# Editing an antibody against a Burkholderia DUF3562 protein

The target is a DUF3562 domain-containing protein from Burkholderia, or possibly one domain of it.

Target sequence: MHQDTLFDSLLAAARRRSITEGEVMHMLDDEIARLADGARIHDYLRVIAIRRVRERIVSHARAADEAHARRPGAR

Starting antibody Fv: VH: EVQLVESGGGLVQPGGSLRLSCAASGYTISKYWLHWVRQAPGKGLEWIGGIQPASGETIFSPKFKGRFTISADTSKNTAYLQMNSLRAEDTAVYYCARAGFFEYFPYWGQGTLVTVSS VL: DIQMTQSPSSLSASVGDRVTITCRASSSISKYYLHWYQQKPGKAPKLLIYSASVLESGVPSRFSGSRSGTDFTLTISSLQPEDFATYYCQQAYSGTTFGQGTKVEIK

Every structure and outcome here comes from computation, not from an assay. Each chain is numbered sequentially, with H: and L: marking the antibody's heavy and light chains and target residues left unprefixed.

## The heavy-chain loops and the target's helices

Is H:K31T+H:F102L predicted to bind more tightly or more loosely than its parent, the best design so far?

Result: More loosely. In the parent, H:K31 rests against A33, while H:F102 in CDR-H3 touches F7 and M25. The variant has no reliable pose, so blame is uncertain, though leucine may cover that greasy patch less well than a ring.

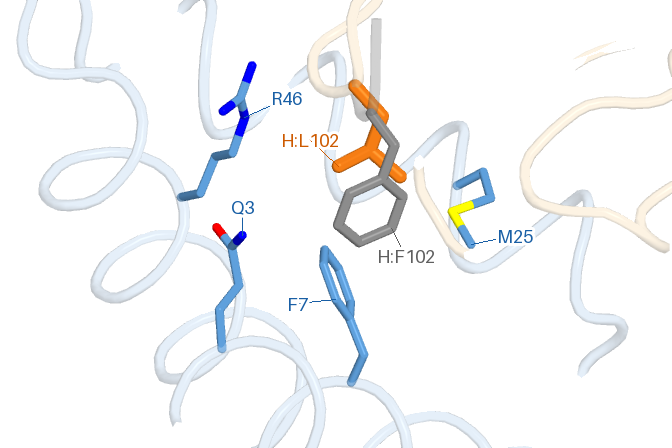
H:F102L is shown near Q3, F7, M25 and R46, with the old side chain gray, the new one orange and target residues blue. These views use one predicted model apiece and draw its polar contacts as dashes; the text goes by what most predictions agree on, which may be fewer bonds.

Does H:Y32G+H:F101E improve or worsen predicted binding?

Result: It worsens it. The parent's H:Y32 lies on D29 and A33, and H:F101 nestles among L28, I32, R46, A49 and I50. The variant cannot be placed confidently, but removing one ring and putting a charge in the other's largely hydrophobic site could both be costly.

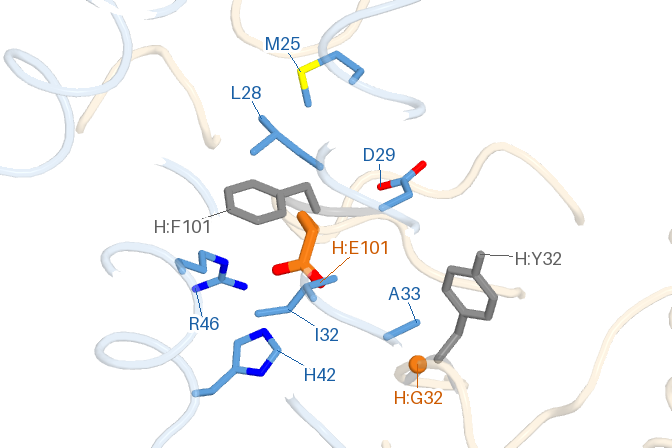
H:Y32G+H:F101E is overlaid on the parent's pose near L28, D29, I32, A33 and R46.

Would dropping H:W33T+H:F101W mean missing a better binder?

Result: No, predicted binding declines. H:W33 packs and hydrogen-bonds with the target's H42 in the parent. Threonine may fall short of it, and tryptophan may crowd the H:F101 pocket, though the variant's pose is too uncertain to tell.

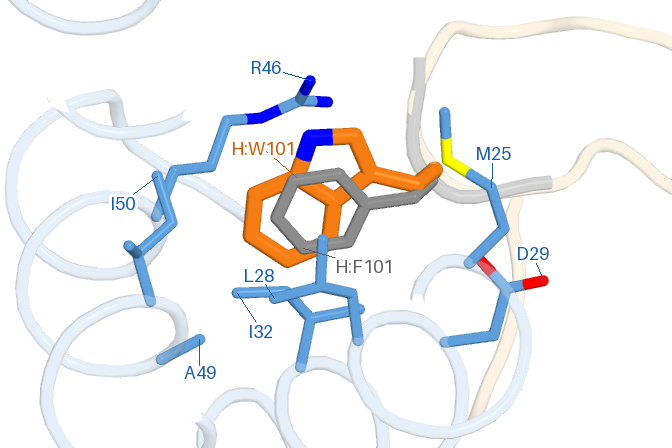
H:F101W is shown among L28, I32, R46, A49 and I50.

Should we expect a tighter or looser hold from H:S55D+H:Y104F?

Result: A looser one. H:S55 in CDR-H2 touches A39, and H:Y104 in CDR-H3 touches M25. No dependable pose emerges, but one possibility is that aspartate is unwelcome near a loop carrying the acidic D37.

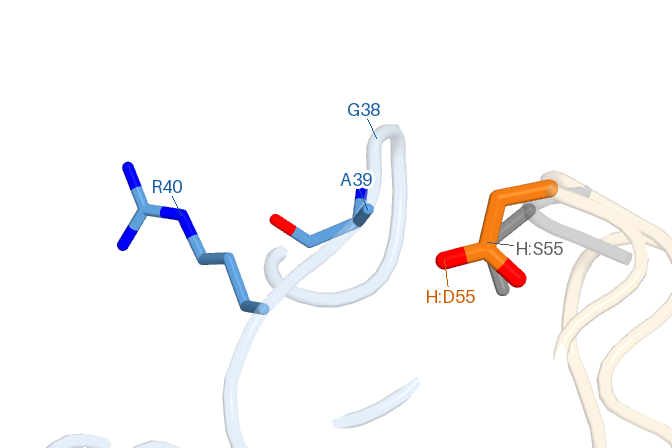
H:S55D is overlaid on the parent's pose beside G38, A39 and R40.

Does H:F101Y+L:Y50T help or hurt in the model?

Result: It hurts. The edits add a hydroxyl to the ring in the hydrophobic pocket and remove a framework ring that leans on M25. Either could disturb nonpolar packing, and the unresolved pose cannot separate them.

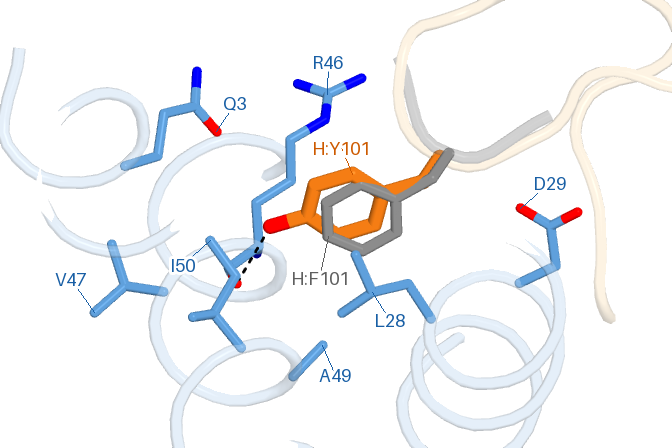
H:F101Y is shown near L28, D29, R46, A49 and I50.

Would leaving out H:W33H+H:E103R cost us a better binder?

Result: No, it is predicted to bind about the same. Both parent residues hydrogen-bond to the target's H42, and H:E103 forms a salt bridge with R46. Reversing that charge looks harmful, so the contacts do not explain the tie, and the variant's uncertain pose makes it weak evidence.

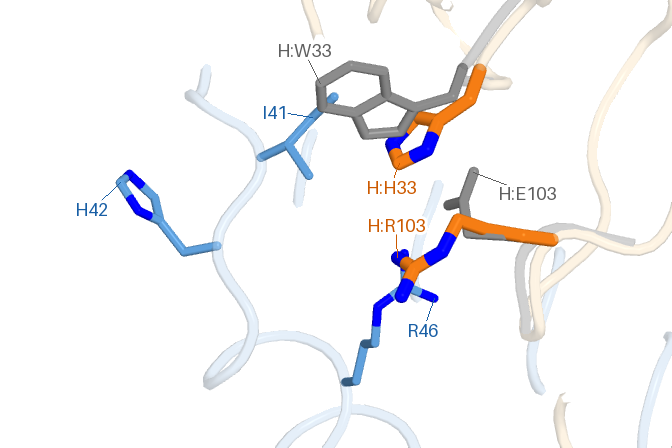
H:W33H+H:E103R is shown beside the target's I41, H42 and R46.

Is H:W33A+H:Y104R modelled as tighter or looser than the parent?

Result: Neither; it binds about as well. H:R104 still touches M25 and adds a salt bridge to D29, whereas H:A33 loses the target's H42. The backbone hydrogen bond from H:F101 to R46 and the touch of L:Y93 on M1 also go. Gains and losses may cancel, and the starting design remains the parent.

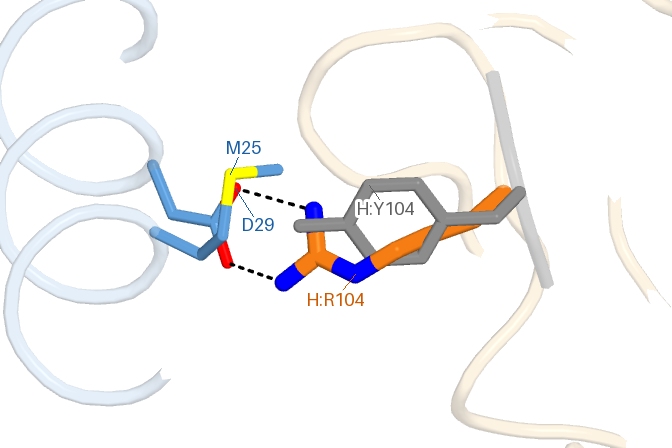
H:Y104R is shown with M25 and D29.

## CDR-L1, CDR-H3 and their neighbours

What does H:F101I+L:Y33L do to predicted binding?

Result: It worsens it. In the parent, L:Y33 in CDR-L1 lies against R46 and hydrogen-bonds to it and to Q3. Both edits trade flat rings for branched side chains, and no convincing pose results. Hydrophobicity alone may not be enough here.

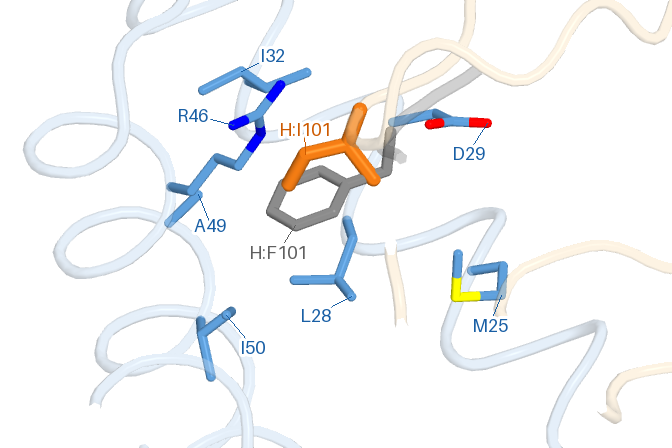
H:F101I is shown among L28, I32, R46, A49 and I50.

Would skipping H:E57S+L:Y33F mean passing over a better binder?

Result: Yes, keep it; predicted binding is far better. L:F33 still packs on R46 but lacks tyrosine's hydrogen bonds. H:E57 only grazed R40, and H:S57 only grazes G38 and R40. The pose shifts, however: H:K31 gains packing and a salt bridge with D30, and H:W33 settles against R40. The benefit may come from this reseating, which either edit could allow. This variant becomes the parent.

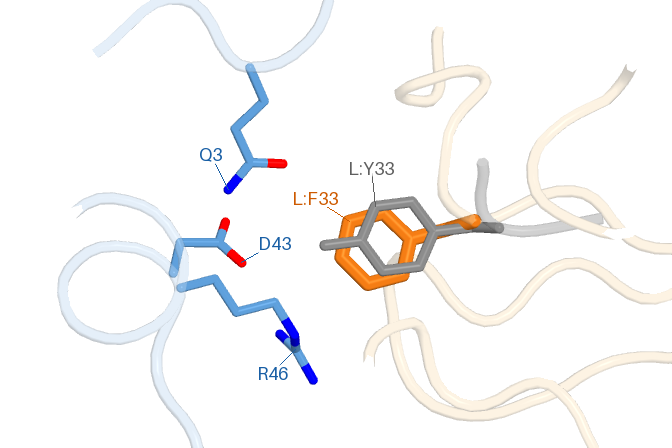
L:Y33F is shown near Q3, D43 and R46.

Does the model have H:Y104R+L:F33Y binding more tightly or more loosely?

Result: Far more loosely, with no trustworthy pose. The arginine replaces a ring on M25, and the tyrosine returns a hydroxyl to the R46 contact. Since H:Y104R appeared earlier in a neutral variant, suspicion falls on the hydroxyl, which may not suit the shifted pose.

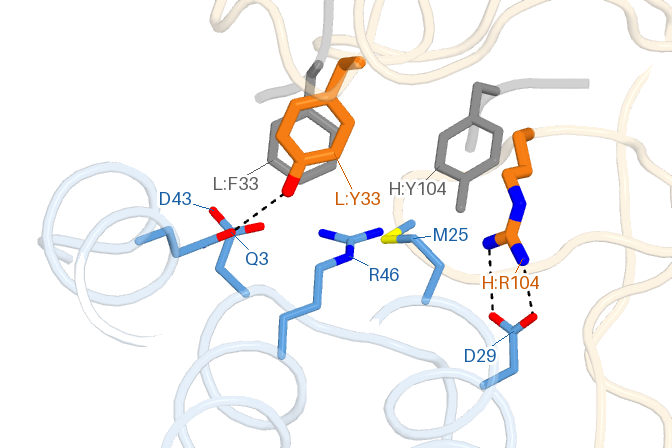
H:Y104R+L:F33Y is shown near Q3, M25, D29, D43 and R46.

Does H:Y104R+L:S30N improve or worsen predicted binding?

Result: It improves it. H:R104 again combines M25 packing with a D29 salt bridge, fitting for a long nonpolar stem with a positive tip. L:N30 hydrogen-bonds to Q3, where serine bonded to D4. H:Y32 gains contact with A33, while H:K31 and H:S55 lose their packing on D30 and G38, and H:F101 its backbone bond to R46. Arginine's mixed history suggests that its value depends on accompanying edits. Both changes carry forward.

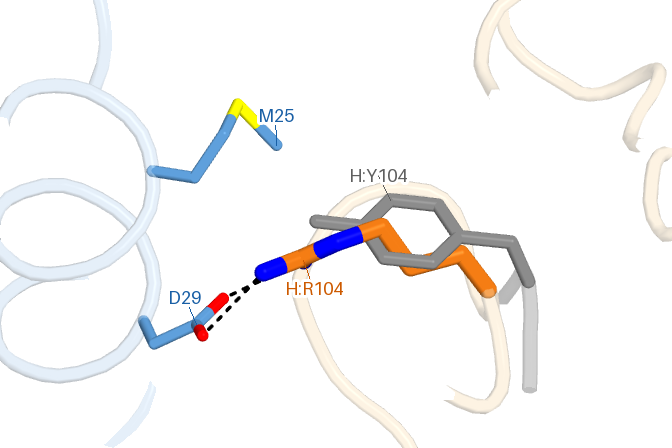
H:Y104R is shown beside M25 and D29.

## The light chain near F7 and CDR-H2 near G38

Would setting aside H:R104G+L:S51F lose a better binder?

Result: No, predicted binding falls sharply. Glycine has no side chain to reach M25 or D29, and phenylalanine adds bulk where L:S51 in CDR-L2 just brushes F7. Lost contacts and crowding are both plausible, but no firm pose confirms either.

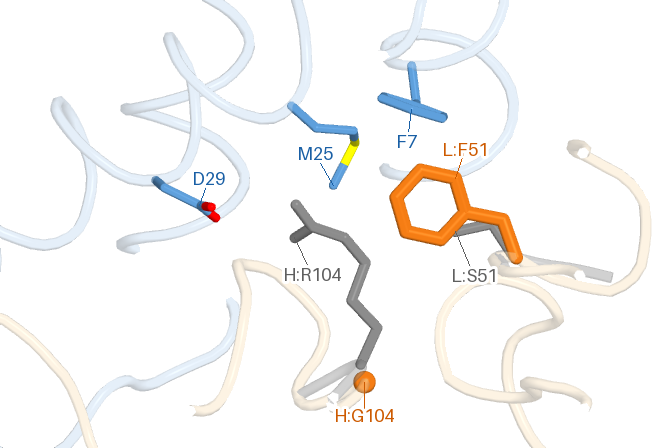
H:R104G+L:S51F is shown near F7, M25 and D29.

Is L:N30S+L:T96S expected to hold the target more or less tightly?

Result: Far less tightly, and its placement is unreliable. The parent's L:N30 hydrogen-bonds to Q3, while L:T96 in CDR-L3 has no lasting target contact. Asparagine may matter, or threonine may support its loop, but the contacts hardly explain so large a drop.

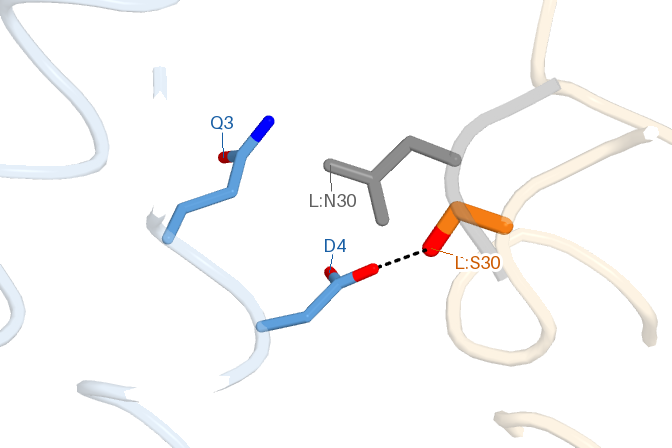
L:N30S is shown beside Q3 and D4.

Is H:Q52W+H:E103Q a predicted gain or loss?

Result: A large loss. H:Q52 sits against G38, where tryptophan may not fit. H:E103 now only skims I41 and R46, though its charge could still count. Without a credible pose, both ideas remain guesses.

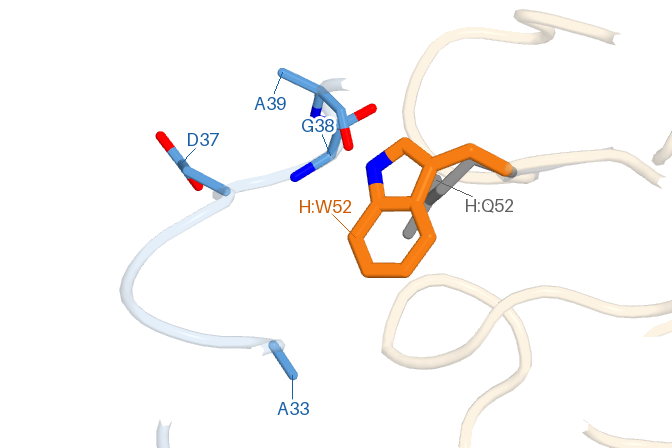
H:Q52W is overlaid on the parent's pose near A33, D37, G38 and A39.

Would discarding L:Y32L+L:V54T mean missing a better binder?

Result: No, predicted binding declines. L:Y32 hydrogen-bonds to the backbone of Q3, D4 and T5 and packs on Q3, D4, F7 and D8. Leucine gives up those bonds and the D8 contact, while L:T54 touches E21 as valine did. A purely nonpolar side chain may suit this polar stretch poorly, although threonine could share the blame.

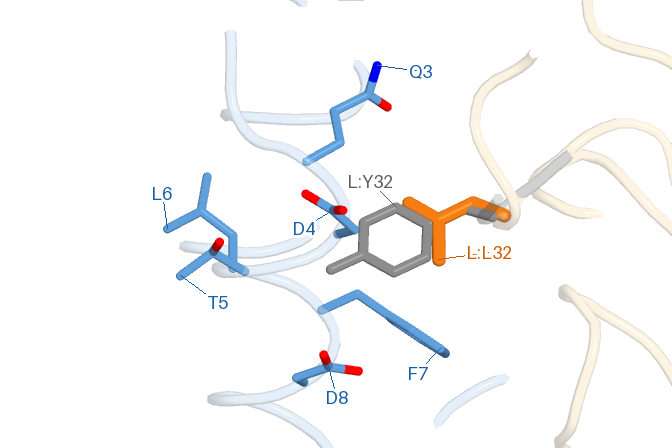
L:Y32L is shown along the target from Q3 to D8.

Does H:S55K+L:Y32N come out tighter or looser in the prediction?

Result: Tighter. H:S55 hydrogen-bonded to the backbone of G38; H:K55 packs on G38 and bonds to the backbone of D37, and its charge may suit that acidic neighbour. L:N32 keeps only the F7 contact, so tyrosine's hydrogen bonds appear dispensable in this combination. Neither edit can be credited alone, and both enter the parent.

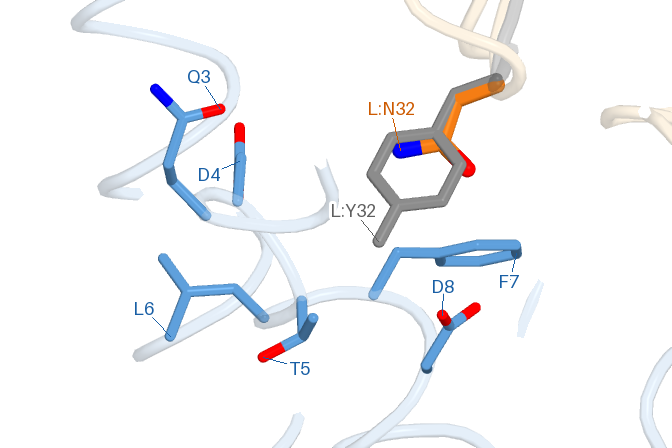
L:Y32N is shown along the target from Q3 to D8.

Does H:R104P+L:S51L strengthen or weaken modelled binding?

Result: It weakens it greatly, leaving no clear pose. Proline cannot make the D29 salt bridge and may bend CDR-H3. Leucine enlarges L:S51, which now packs on F7 and may have little room to spare.

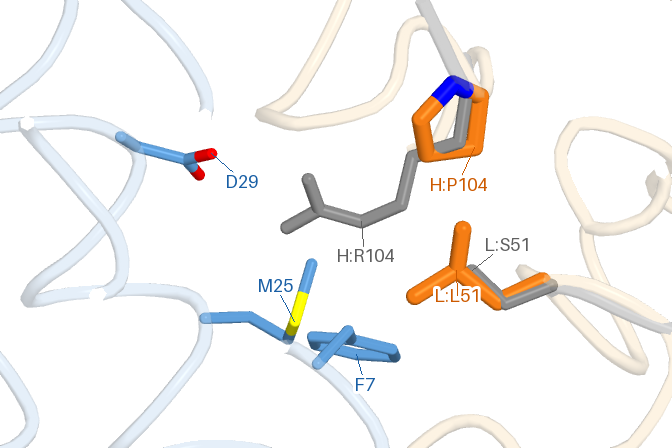
H:R104P+L:S51L is overlaid on the parent's pose near F7, M25 and D29.

Would omitting H:T58V+L:S51E sacrifice a better binder?

Result: No, it is predicted to bind far worse. H:T58 hydrogen-bonds to R40 through its backbone, which valine could also do in principle. The likelier problem is a larger, charged glutamate beside F7, although the pose is again undetermined.

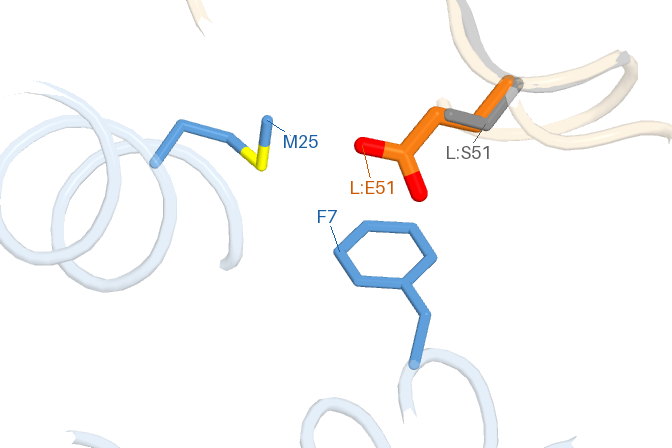
L:S51E is overlaid on the parent's pose near F7 and M25.

## The whole interface

The best design carries H:S55K+H:E57S+H:Y104R+L:S30N+L:Y32N+L:Y33F. It has a confidently modelled interface and is predicted to bind far better than the start.

Final sequence: VH: EVQLVESGGGLVQPGGSLRLSCAASGYTISKYWLHWVRQAPGKGLEWIGGIQPAKGSTIFSPKFKGRFTISADTSKNTAYLQMNSLRAEDTAVYYCARAGFFERFPYWGQGTLVTVSS VL: DIQMTQSPSSLSASVGDRVTITCRASSSINKNFLHWYQQKPGKAPKLLIYSASVLESGVPSRFSGSRSGTDFTLTISSLQPEDFATYYCQQAYSGTTFGQGTKVEIK

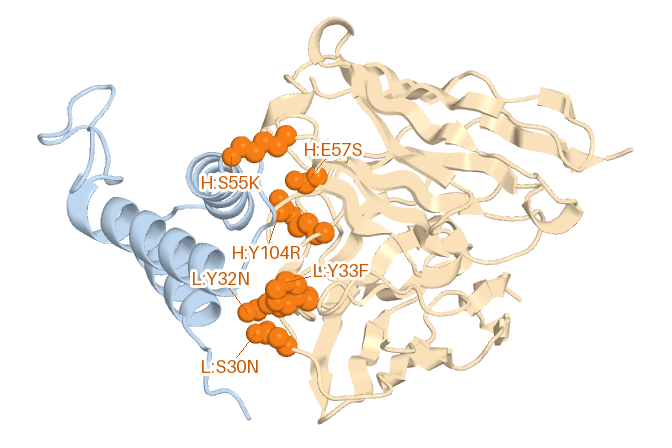
The final complex is shown with the target pale blue, the binder pale orange and side chains that differ from the start as orange spheres.

Every edit came paired with another, so lessons about single positions are inferences. At the core, the predictions favor phenylalanine at H:101, set among L28, I32, R46, A49 and I50 with a backbone bond to D29. Other rings surround it: H:F102 on F7 and R46, L:F33 on R46, L:Y50 on M25, and H:Y32 on D29 and A33.

Around this core, the predictions favor positive side chains facing the target's acids: H:R104 with D29, H:K31 with D30 and L:K31 with D8. The loop from D37 to R40 is met by H:K55, H:Q52, H:W33 and the backbone of H:T58. Near the target's N-terminus, modest polar residues are preferred, with L:N32 and L:S51 touching F7. Asparagine is also favored at L:30, though it has no steady contact in the final model.

The changes to avoid are those seen only in variants with weaker predicted binding. They include replacing H:F101, even with another ring, enlarging L:S51, putting glycine or proline at H:104, adding bulk at H:52, and restoring the hydroxyl at L:33.